A lysine on one strand of our target has binder side chains gathered all around it: an aspartate pairs with its charge, a serine hydrogen-bonds to it, and a leucine and a tryptophan lie against it. The target is a phage tail assembly protein from Sulfuricurvum sp., possibly just one domain of it, and the binder is a 120-residue nanobody. Every structure and binding outcome here comes from computation, and none is a measurement.

The target sequence is: MPKNEITSTEENNVTEERLDSVIVKLHDGKEVKMRRPKGRDMIASGVTTNPAMQEAIMISNLCMMTPQEVEDLDGDDFMLLVKERERFLK

The starting nanobody is: QVQLQESGGGLVQAGGSLRLSCAASGSISDFDSMDWDRQAPGKQRELVATILRSGSINYADSVKGRFTISRDNAKNTVYLQMNSLKPEDTAVYYCNAWLIISGERSRNYWGQGTQVTVSS

Co-folded model of the target and the binder:
């Protein structure tokens, strides 16, 4: 019981952690990988007080999309990405 | 368990090209994504390119149009073709395989990295 062995059950080049991303399938079948938000992402969205623009900046950073690509999303796909981002809040 | 080994890094003049390879010891089709990350001295590791199991591809804005990720599932190898290289692309480039274990857990496998240095 007192013997604590910190053992990497994998090699040093492997990490296992809380889900750090999700895959979101857009309505046209394209998939995007959305990473879990961090404080820096929330700070970056703070360059504006416009809530819709804040969401766009978050999605741009989390999904590796340019601002133009986010602006060109179908509205249903934009809202899907917002909804999936909110899953990380639970 | 899979091991990843990057190769193809080196010193190149600005405007030049390099092709990085990431050889996997197991099937790359078993992962939810294969990624290239990079880390410059004093900076955070950043995601550069990703290719999902489905074949969907995304790039960081800073490399879009210059870099191309691809894979060869039969050879268990992922590639990064880097064109029009700039000094700011100087970094250690890492291959990463990402797998969802459960709805709340994931696993990352990392290579050892390969140095890319772009001189002006």
């Amino acid at each position: 019981m007192p013997k604590n062995e910190i053992t990497s059950t994998e090699e040093n080049n492997v990490t296992e952690e809380r889900l750090d991303s999700v895959i979101v399938k857009l309505h046209d079948g394209k998939e995007v990988k959305m990473r879990r938000p961090k404080g820096r992402d929330m700070i970056a969205s703070g360059v504006t007080t416009n809530p819709a623009m804040q969401e766009a900046i978050m999605i741009s950073n989390l999904c590796m999309m340019t601002p133009q690509e986010v602006e060109d999303l179908d509205g249903d796909d934009f809202m899907l990405l917002v909804k999936e981002r909110e899953r990380f809040l639970k | 368990q899979v091991q990843l080994q990057e190769s193809g890094g080196g010193l190149v003049q600005a405007g030049g090209s390099l092709r990085l390879s990431c050889a996997a010891s197991g099937s790359i089709s078993d992962f939810d994504s294969m990624d290239w990350d990079r880390q410059a001295p004093g900076k955070q590791r950043e995601l550069v390119a990703t290719i999902l199991r489905s074949g969907s591809i995304n790039y960081a804005d800073s490399v879009k149009g210059r870099f191309t990720i691809s894979r060869d599932n039969a050879k268990n190898t992922v590639y990064l073709q880097m064109n029009s290289l700039k000094p700011e692309d100087t970094a250690v480039y890492y291959c990463n395989a990402w797998l969802i274990i459960s709805g709340e857990r994931s696993r990352n496998y990392w290579g050892q990295g390969t140095q890319v240095t772009v001189s002006s």

I number each chain sequentially, without an antibody scheme. That lysine is the target's K33. The nanobody's CDR1 and CDR2 meet the strand carrying it, while CDR3 and the framework residue just beyond run along target residues N13 to D20, making backbone hydrogen bonds. Mutations are always in the binder, and each variant is built on, and compared with, the best design so far.

We begin with L52Y and I100L together. L52, in CDR2, rests against the target's E31, V32 and K33, and I100, in CDR3, against its L19. What the pair produces is far weaker predicted binding, with no reliable placement on the target. Tyrosine may be too bulky here, but either mutation could be responsible.

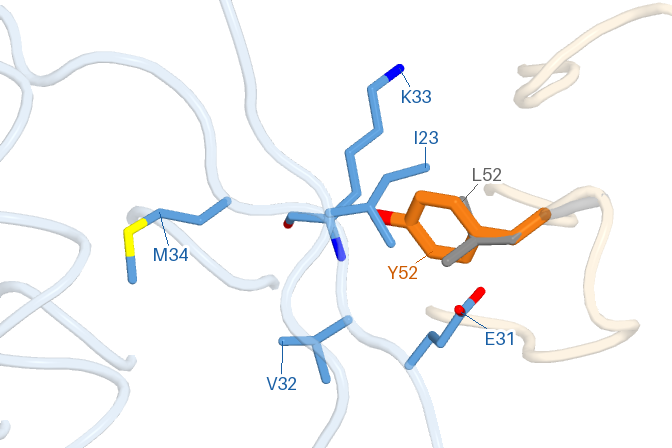
L52Y overlaid on the earlier pose near target E31, V32 and K33, with the old side chain gray, the new one orange and target residues blue. Only one of the repeated predictions is pictured each time, with dashes for its possible hydrogen bonds; the description keeps to bonds found in a majority of the models.

Now take Y109V, at the end of CDR3, where the tyrosine lies against the target's V14. The model expects binding to fall sharply, and it cannot settle on a pose. A short, branched valine probably cannot cover the surface that the ring does.

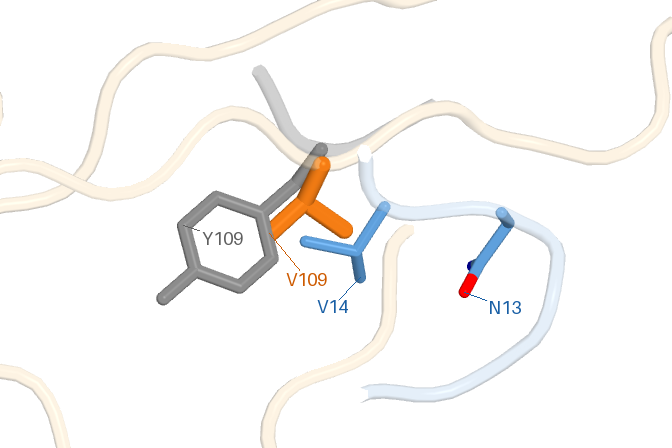
Y109V overlaid on the earlier pose, beside target N13 and V14.

R107S replaces a CDR3 arginine that leans on the target's V14 and forms a salt bridge with E16. What happens to predicted binding is that it goes down steeply. Serine only grazes T15 and E16, so the likely cost is losing both the positive charge and the long nonpolar stem.

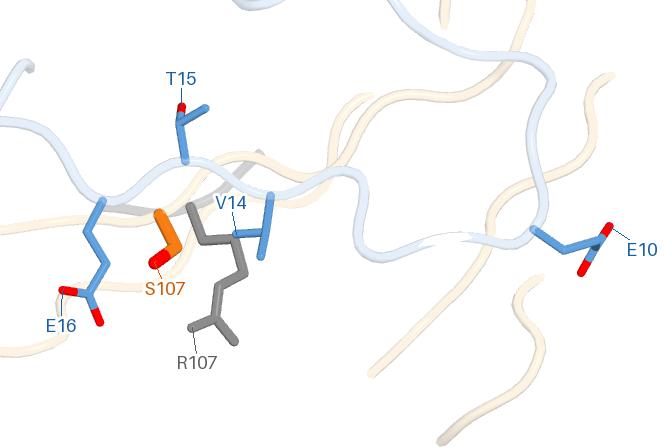
R107S with target V14, T15 and E16.

Y109L puts leucine in place of the ring over the target's V14. Following this mutation, the modelled complex shows impaired binding. Leucine still reaches V14, and the binder's I101 picks up contact with E16. The loss is milder than with valine, suggesting that a longer hydrophobic side chain partly substitutes for the ring.

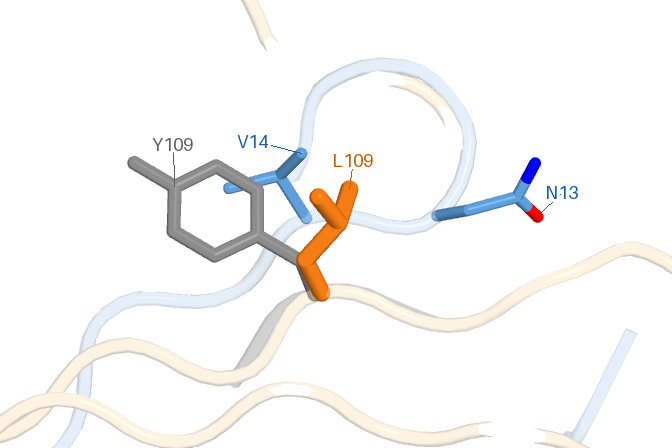
Y109L beside target N13 and V14.

L52Q with Y109N puts polar amides at the contacts with the target's E31–K33 stretch and V14. This variant is predicted to bind much more weakly than the best design so far. No dependable pose emerges. Losing nonpolar contact is a plausible cause, though we cannot divide the blame.

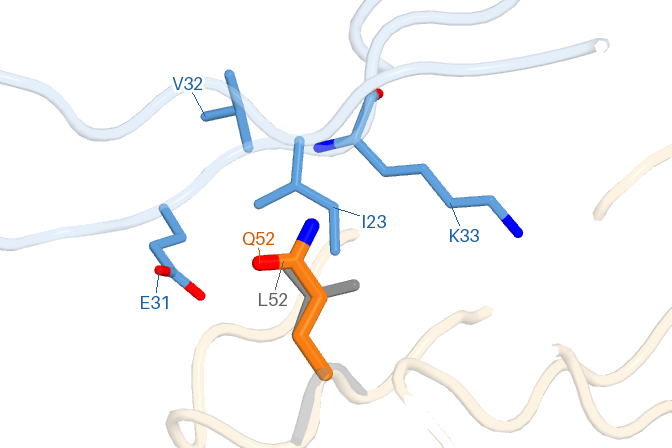
L52Q overlaid on the earlier pose, near target I23, E31, V32 and K33.

Next come S56R and I100L. S56, in CDR2, touches the target's E31 and hydrogen-bonds to its backbone, while I100 contacts L19. What these produce is a large drop in predicted binding, with the docking left uncertain. Arginine might overcrowd a close backbone contact, but I100L is also present and is never tested alone.

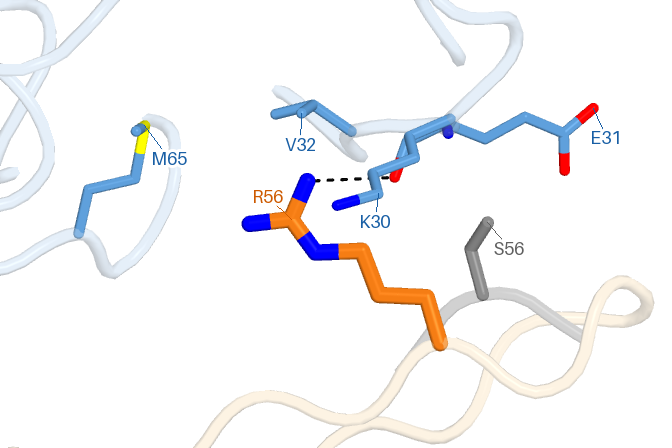
S56R near target K30, E31, V32 and M65.

S102N changes a CDR3 serine that just brushes the target's L19. Here the model expects binding to rise, and we carry the mutation forward. The asparagine makes no lasting target contact. Elsewhere, the binder's W98 gains contact with V22, and its S106 shifts from resting on L19 to resting on D20. The loop may sit differently, but the contacts offer no direct explanation.

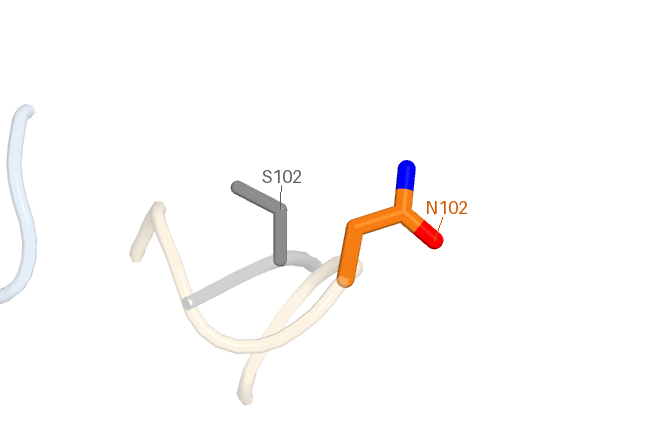
S102N with the earlier binder overlaid on the variant's pose, and no target residue close enough to draw.

Consider L52F with S106E. L52 now touches the target's I23 as well as E31 through K33. S106, in CDR3, pairs backbones with E17 and hydrogen-bonds to D20. Predicted binding goes down a long way, and the model finds no convincing arrangement. A ring at 52 could crowd the strand, and a glutamate at 106 could repel D20.

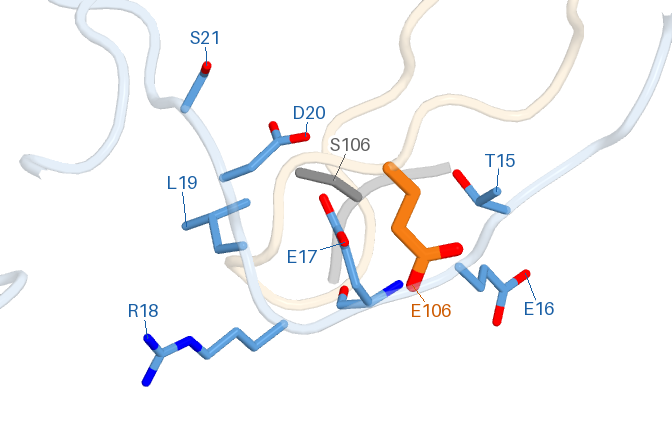
S106E overlaid on the earlier pose, along target T15 to S21.

L52H alters only that leucine against the target's I23 and E31 through K33. Following it, the complex shows severely impaired binding in the model, with no trustworthy pose. This time position 52 alone is responsible. I infer that a rigid ring fits poorly here, which would agree with the tyrosine and phenylalanine variants.

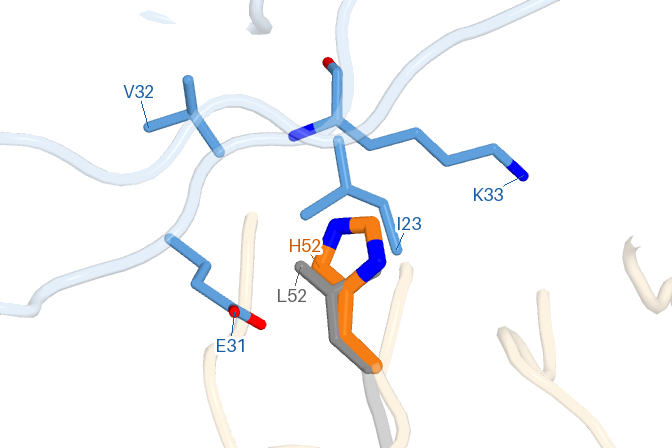
L52H overlaid on the earlier pose, near target I23, E31, V32 and K33.

Y59Q replaces a CDR2 tyrosine in glancing contact with the target's M64. The variant is expected to bind on par with the best design so far, which we keep. Glutamine also just skims M64, while hydrogen bonds elsewhere are both gained and lost. This position seems peripheral.

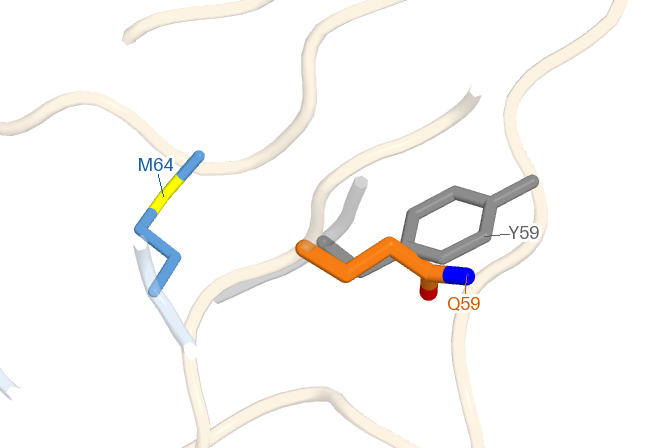
Y59Q beside target M64.

Next door, N58Q lengthens an asparagine that sits against the target's M64. What it produces is tighter predicted binding, so it joins S102N. Glutamine lies along V32 and K33 and hydrogen-bonds to the backbones of K33 and C63. One extra methylene apparently lets the amide bridge the strand and the neighboring helix.

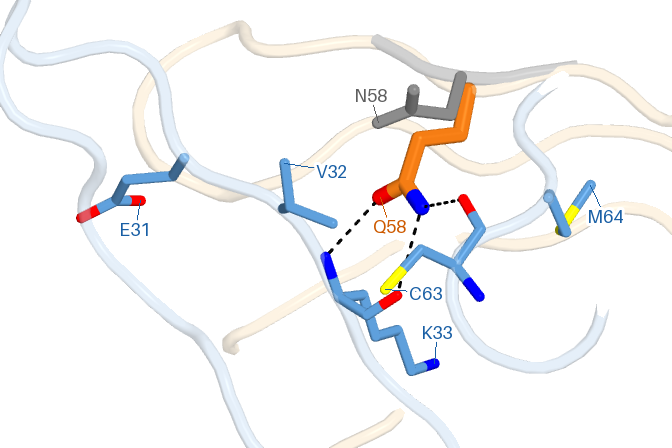
N58Q among target V32, K33, C63 and M64.

W98F changes the CDR3 tryptophan that hydrogen-bonds to the target's D20 and covers S21, I23 and K33. The model expects binding to hold, and we stay with tryptophan. Phenylalanine keeps S21 and K33 but gives up the hydrogen bond, while the binder's L52 takes up contact with I23. An aromatic face may matter more here than the indole NH.

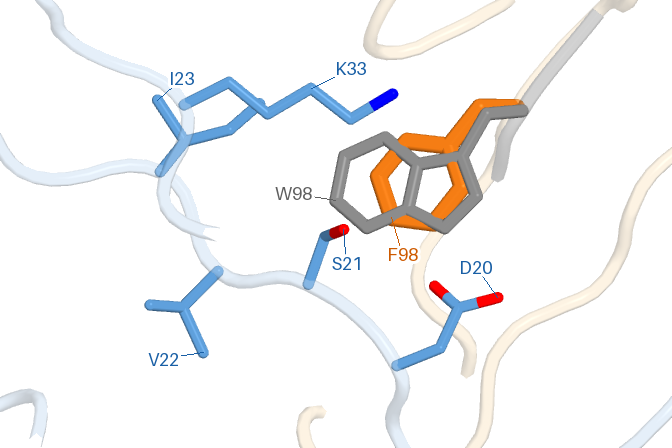
W98F with target D20, S21, I23 and K33.

I101V and N108H both lie in CDR3. I101 has no persistent target contact, while N108 pairs backbones with the target's T15 and hydrogen-bonds to D20. Predicted binding goes up, and both mutations are carried forward. Histidine preserves those bonds, and valine lightly touches E16. The binder's W98 regains V22, and its W110 gains a hydrogen bond to T15. The loop may be better seated, but neither mutation can take the credit alone.

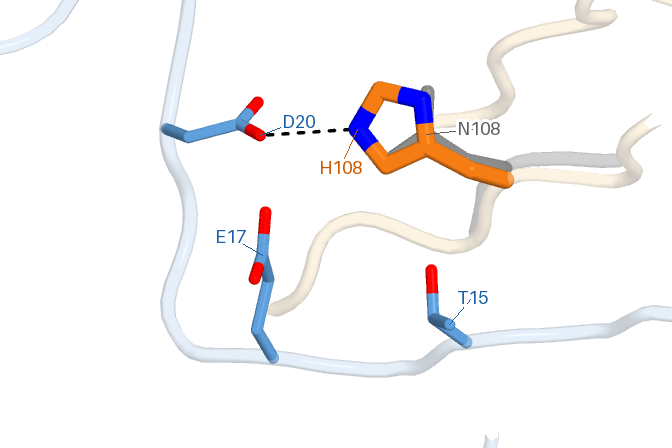
N108H with target T15, E17 and D20.

Now R105H with S106D. R105, in CDR3, forms a salt bridge with the target's E16 and rests on E17, while S106 bonds to E17 and D20. Following these mutations, the modelled complex shows greatly impaired binding. Histidine loses the salt bridge, and aspartate puts its negative charge close to D20. Backbone pairing with E17 and L19 also disappears. Repulsion may be prying the loop away, though R105H could contribute.

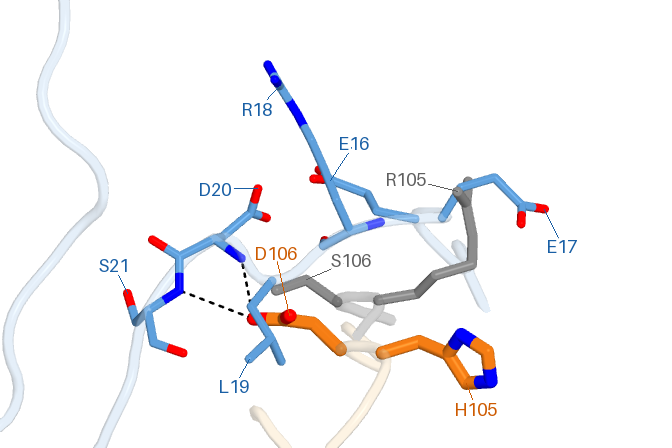
S106D and R105H along target E16 to S21.

D35G removes the CDR1 aspartate that pairs with the target's K33. This variant is predicted to bind more weakly than the best design so far. Glycine makes no steady contact, and the binder's W98 loses V22. The missing salt bridge is the simplest explanation, although glycine may also loosen the binder locally.

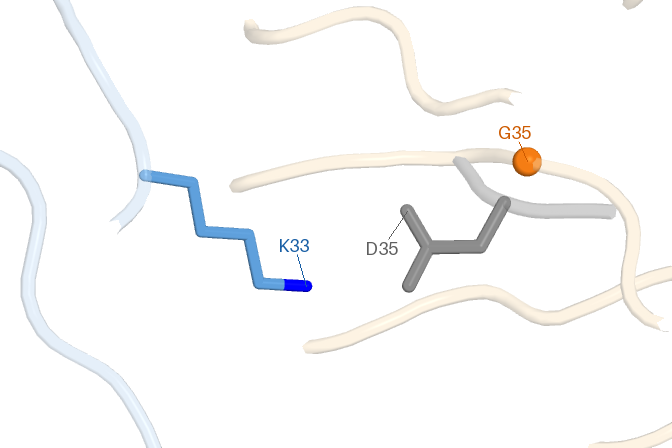
D35G near target K33.

S106D comes next with R107Y. The serine bonds to the target's E17 and D20, and the arginine lies across V14 and E16, pairing with the glutamate's charge. What they produce is much weaker predicted binding, without a well-defined pose. Adding a negative charge and removing a positive one probably both suit this acidic stretch badly.

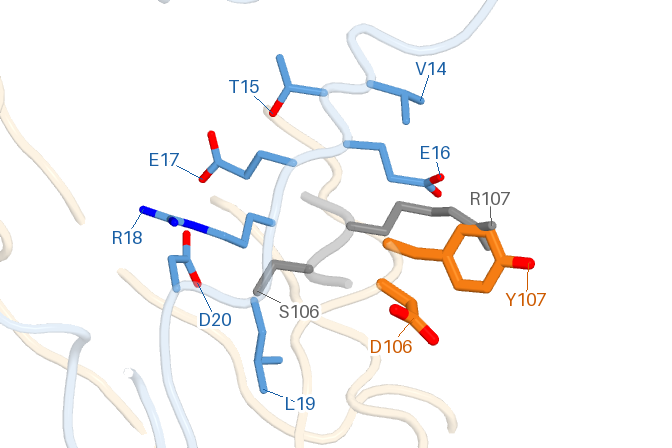
S106D and R107Y overlaid on the earlier pose, along target V14 to D20.

R105K swaps the arginine that meets the target's E16 and E17 for another positive residue. The model expects binding to hold, so arginine stays. Lysine makes only faint contacts from E16 to L19, with no salt bridge. That particular bridge therefore looks dispensable, at least while the charge remains.

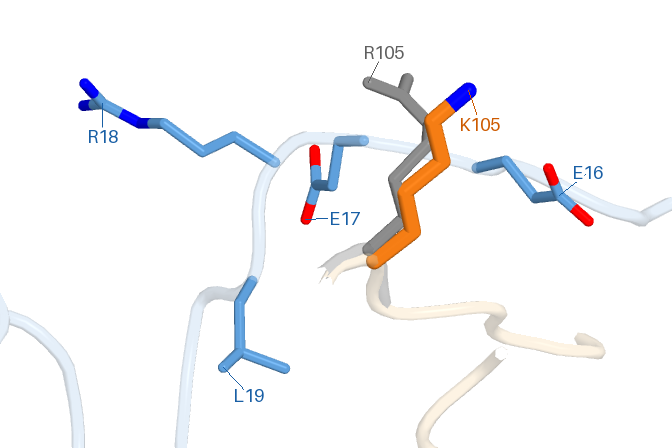
R105K beside target E16, E17, R18 and L19.

Take L52T with E104L. L52 lies against the target's E31 through K33, and E104, in CDR3, pairs backbones with L19. Predicted binding stays put, and neither mutation is adopted. Threonine gives up V32 and K33 but touches and hydrogen-bonds to E31, which may compensate. Leucine at 104 keeps the backbone bond, which needs no particular side chain.

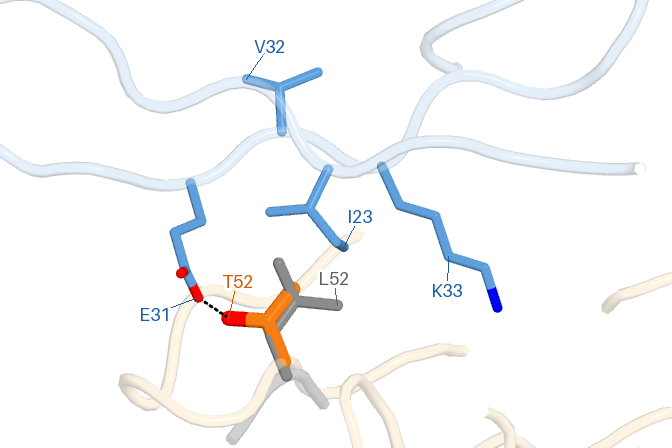
L52T near target I23, E31, V32 and K33.

The best design overall carries N58Q, I101V, S102N and N108H. It has a confidently modelled interface and is predicted to bind far better than the starting nanobody.

Its sequence is: QVQLQESGGGLVQAGGSLRLSCAASGSISDFDSMDWDRQAPGKQRELVATILRSGSIQYADSVKGRFTISRDNAKNTVYLQMNSLKPEDTAVYYCNAWLIVNGERSRHYWGQGTQVTVSS

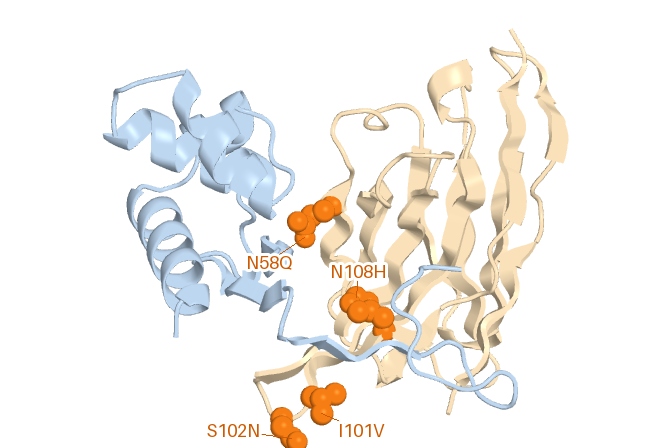
The final complex, with the target pale blue, the binder pale orange and side chains that differ from the start as orange spheres.

So what does this target want? Along its acidic stretch, the predictions favor a CDR3 that keeps its backbone pairing with T15, E17 and L19. They favor arginine at binder position 107 for the target's E16 and V14, and tyrosine at 109 over V14. Position 106 does best left as a small, neutral serine beside D20, since every variant with an acid there fares badly, though each carries a second mutation. Histidine or asparagine at 108 can hydrogen-bond to D20, and 105 accepts arginine or lysine. Asparagine at 102 is predicted to help, for reasons that remain unclear.

Around the target's K33, the predictions favor aspartate at binder position 35, an aromatic ring at 98, and glutamine at 58 to reach the backbones of K33 and C63. Position 52 suits leucine and appears to tolerate threonine. What they advise against is a ring at 52, a smaller side chain at 109, and stripping away the charges that answer the target's E16 from position 107 and its K33 from position 35.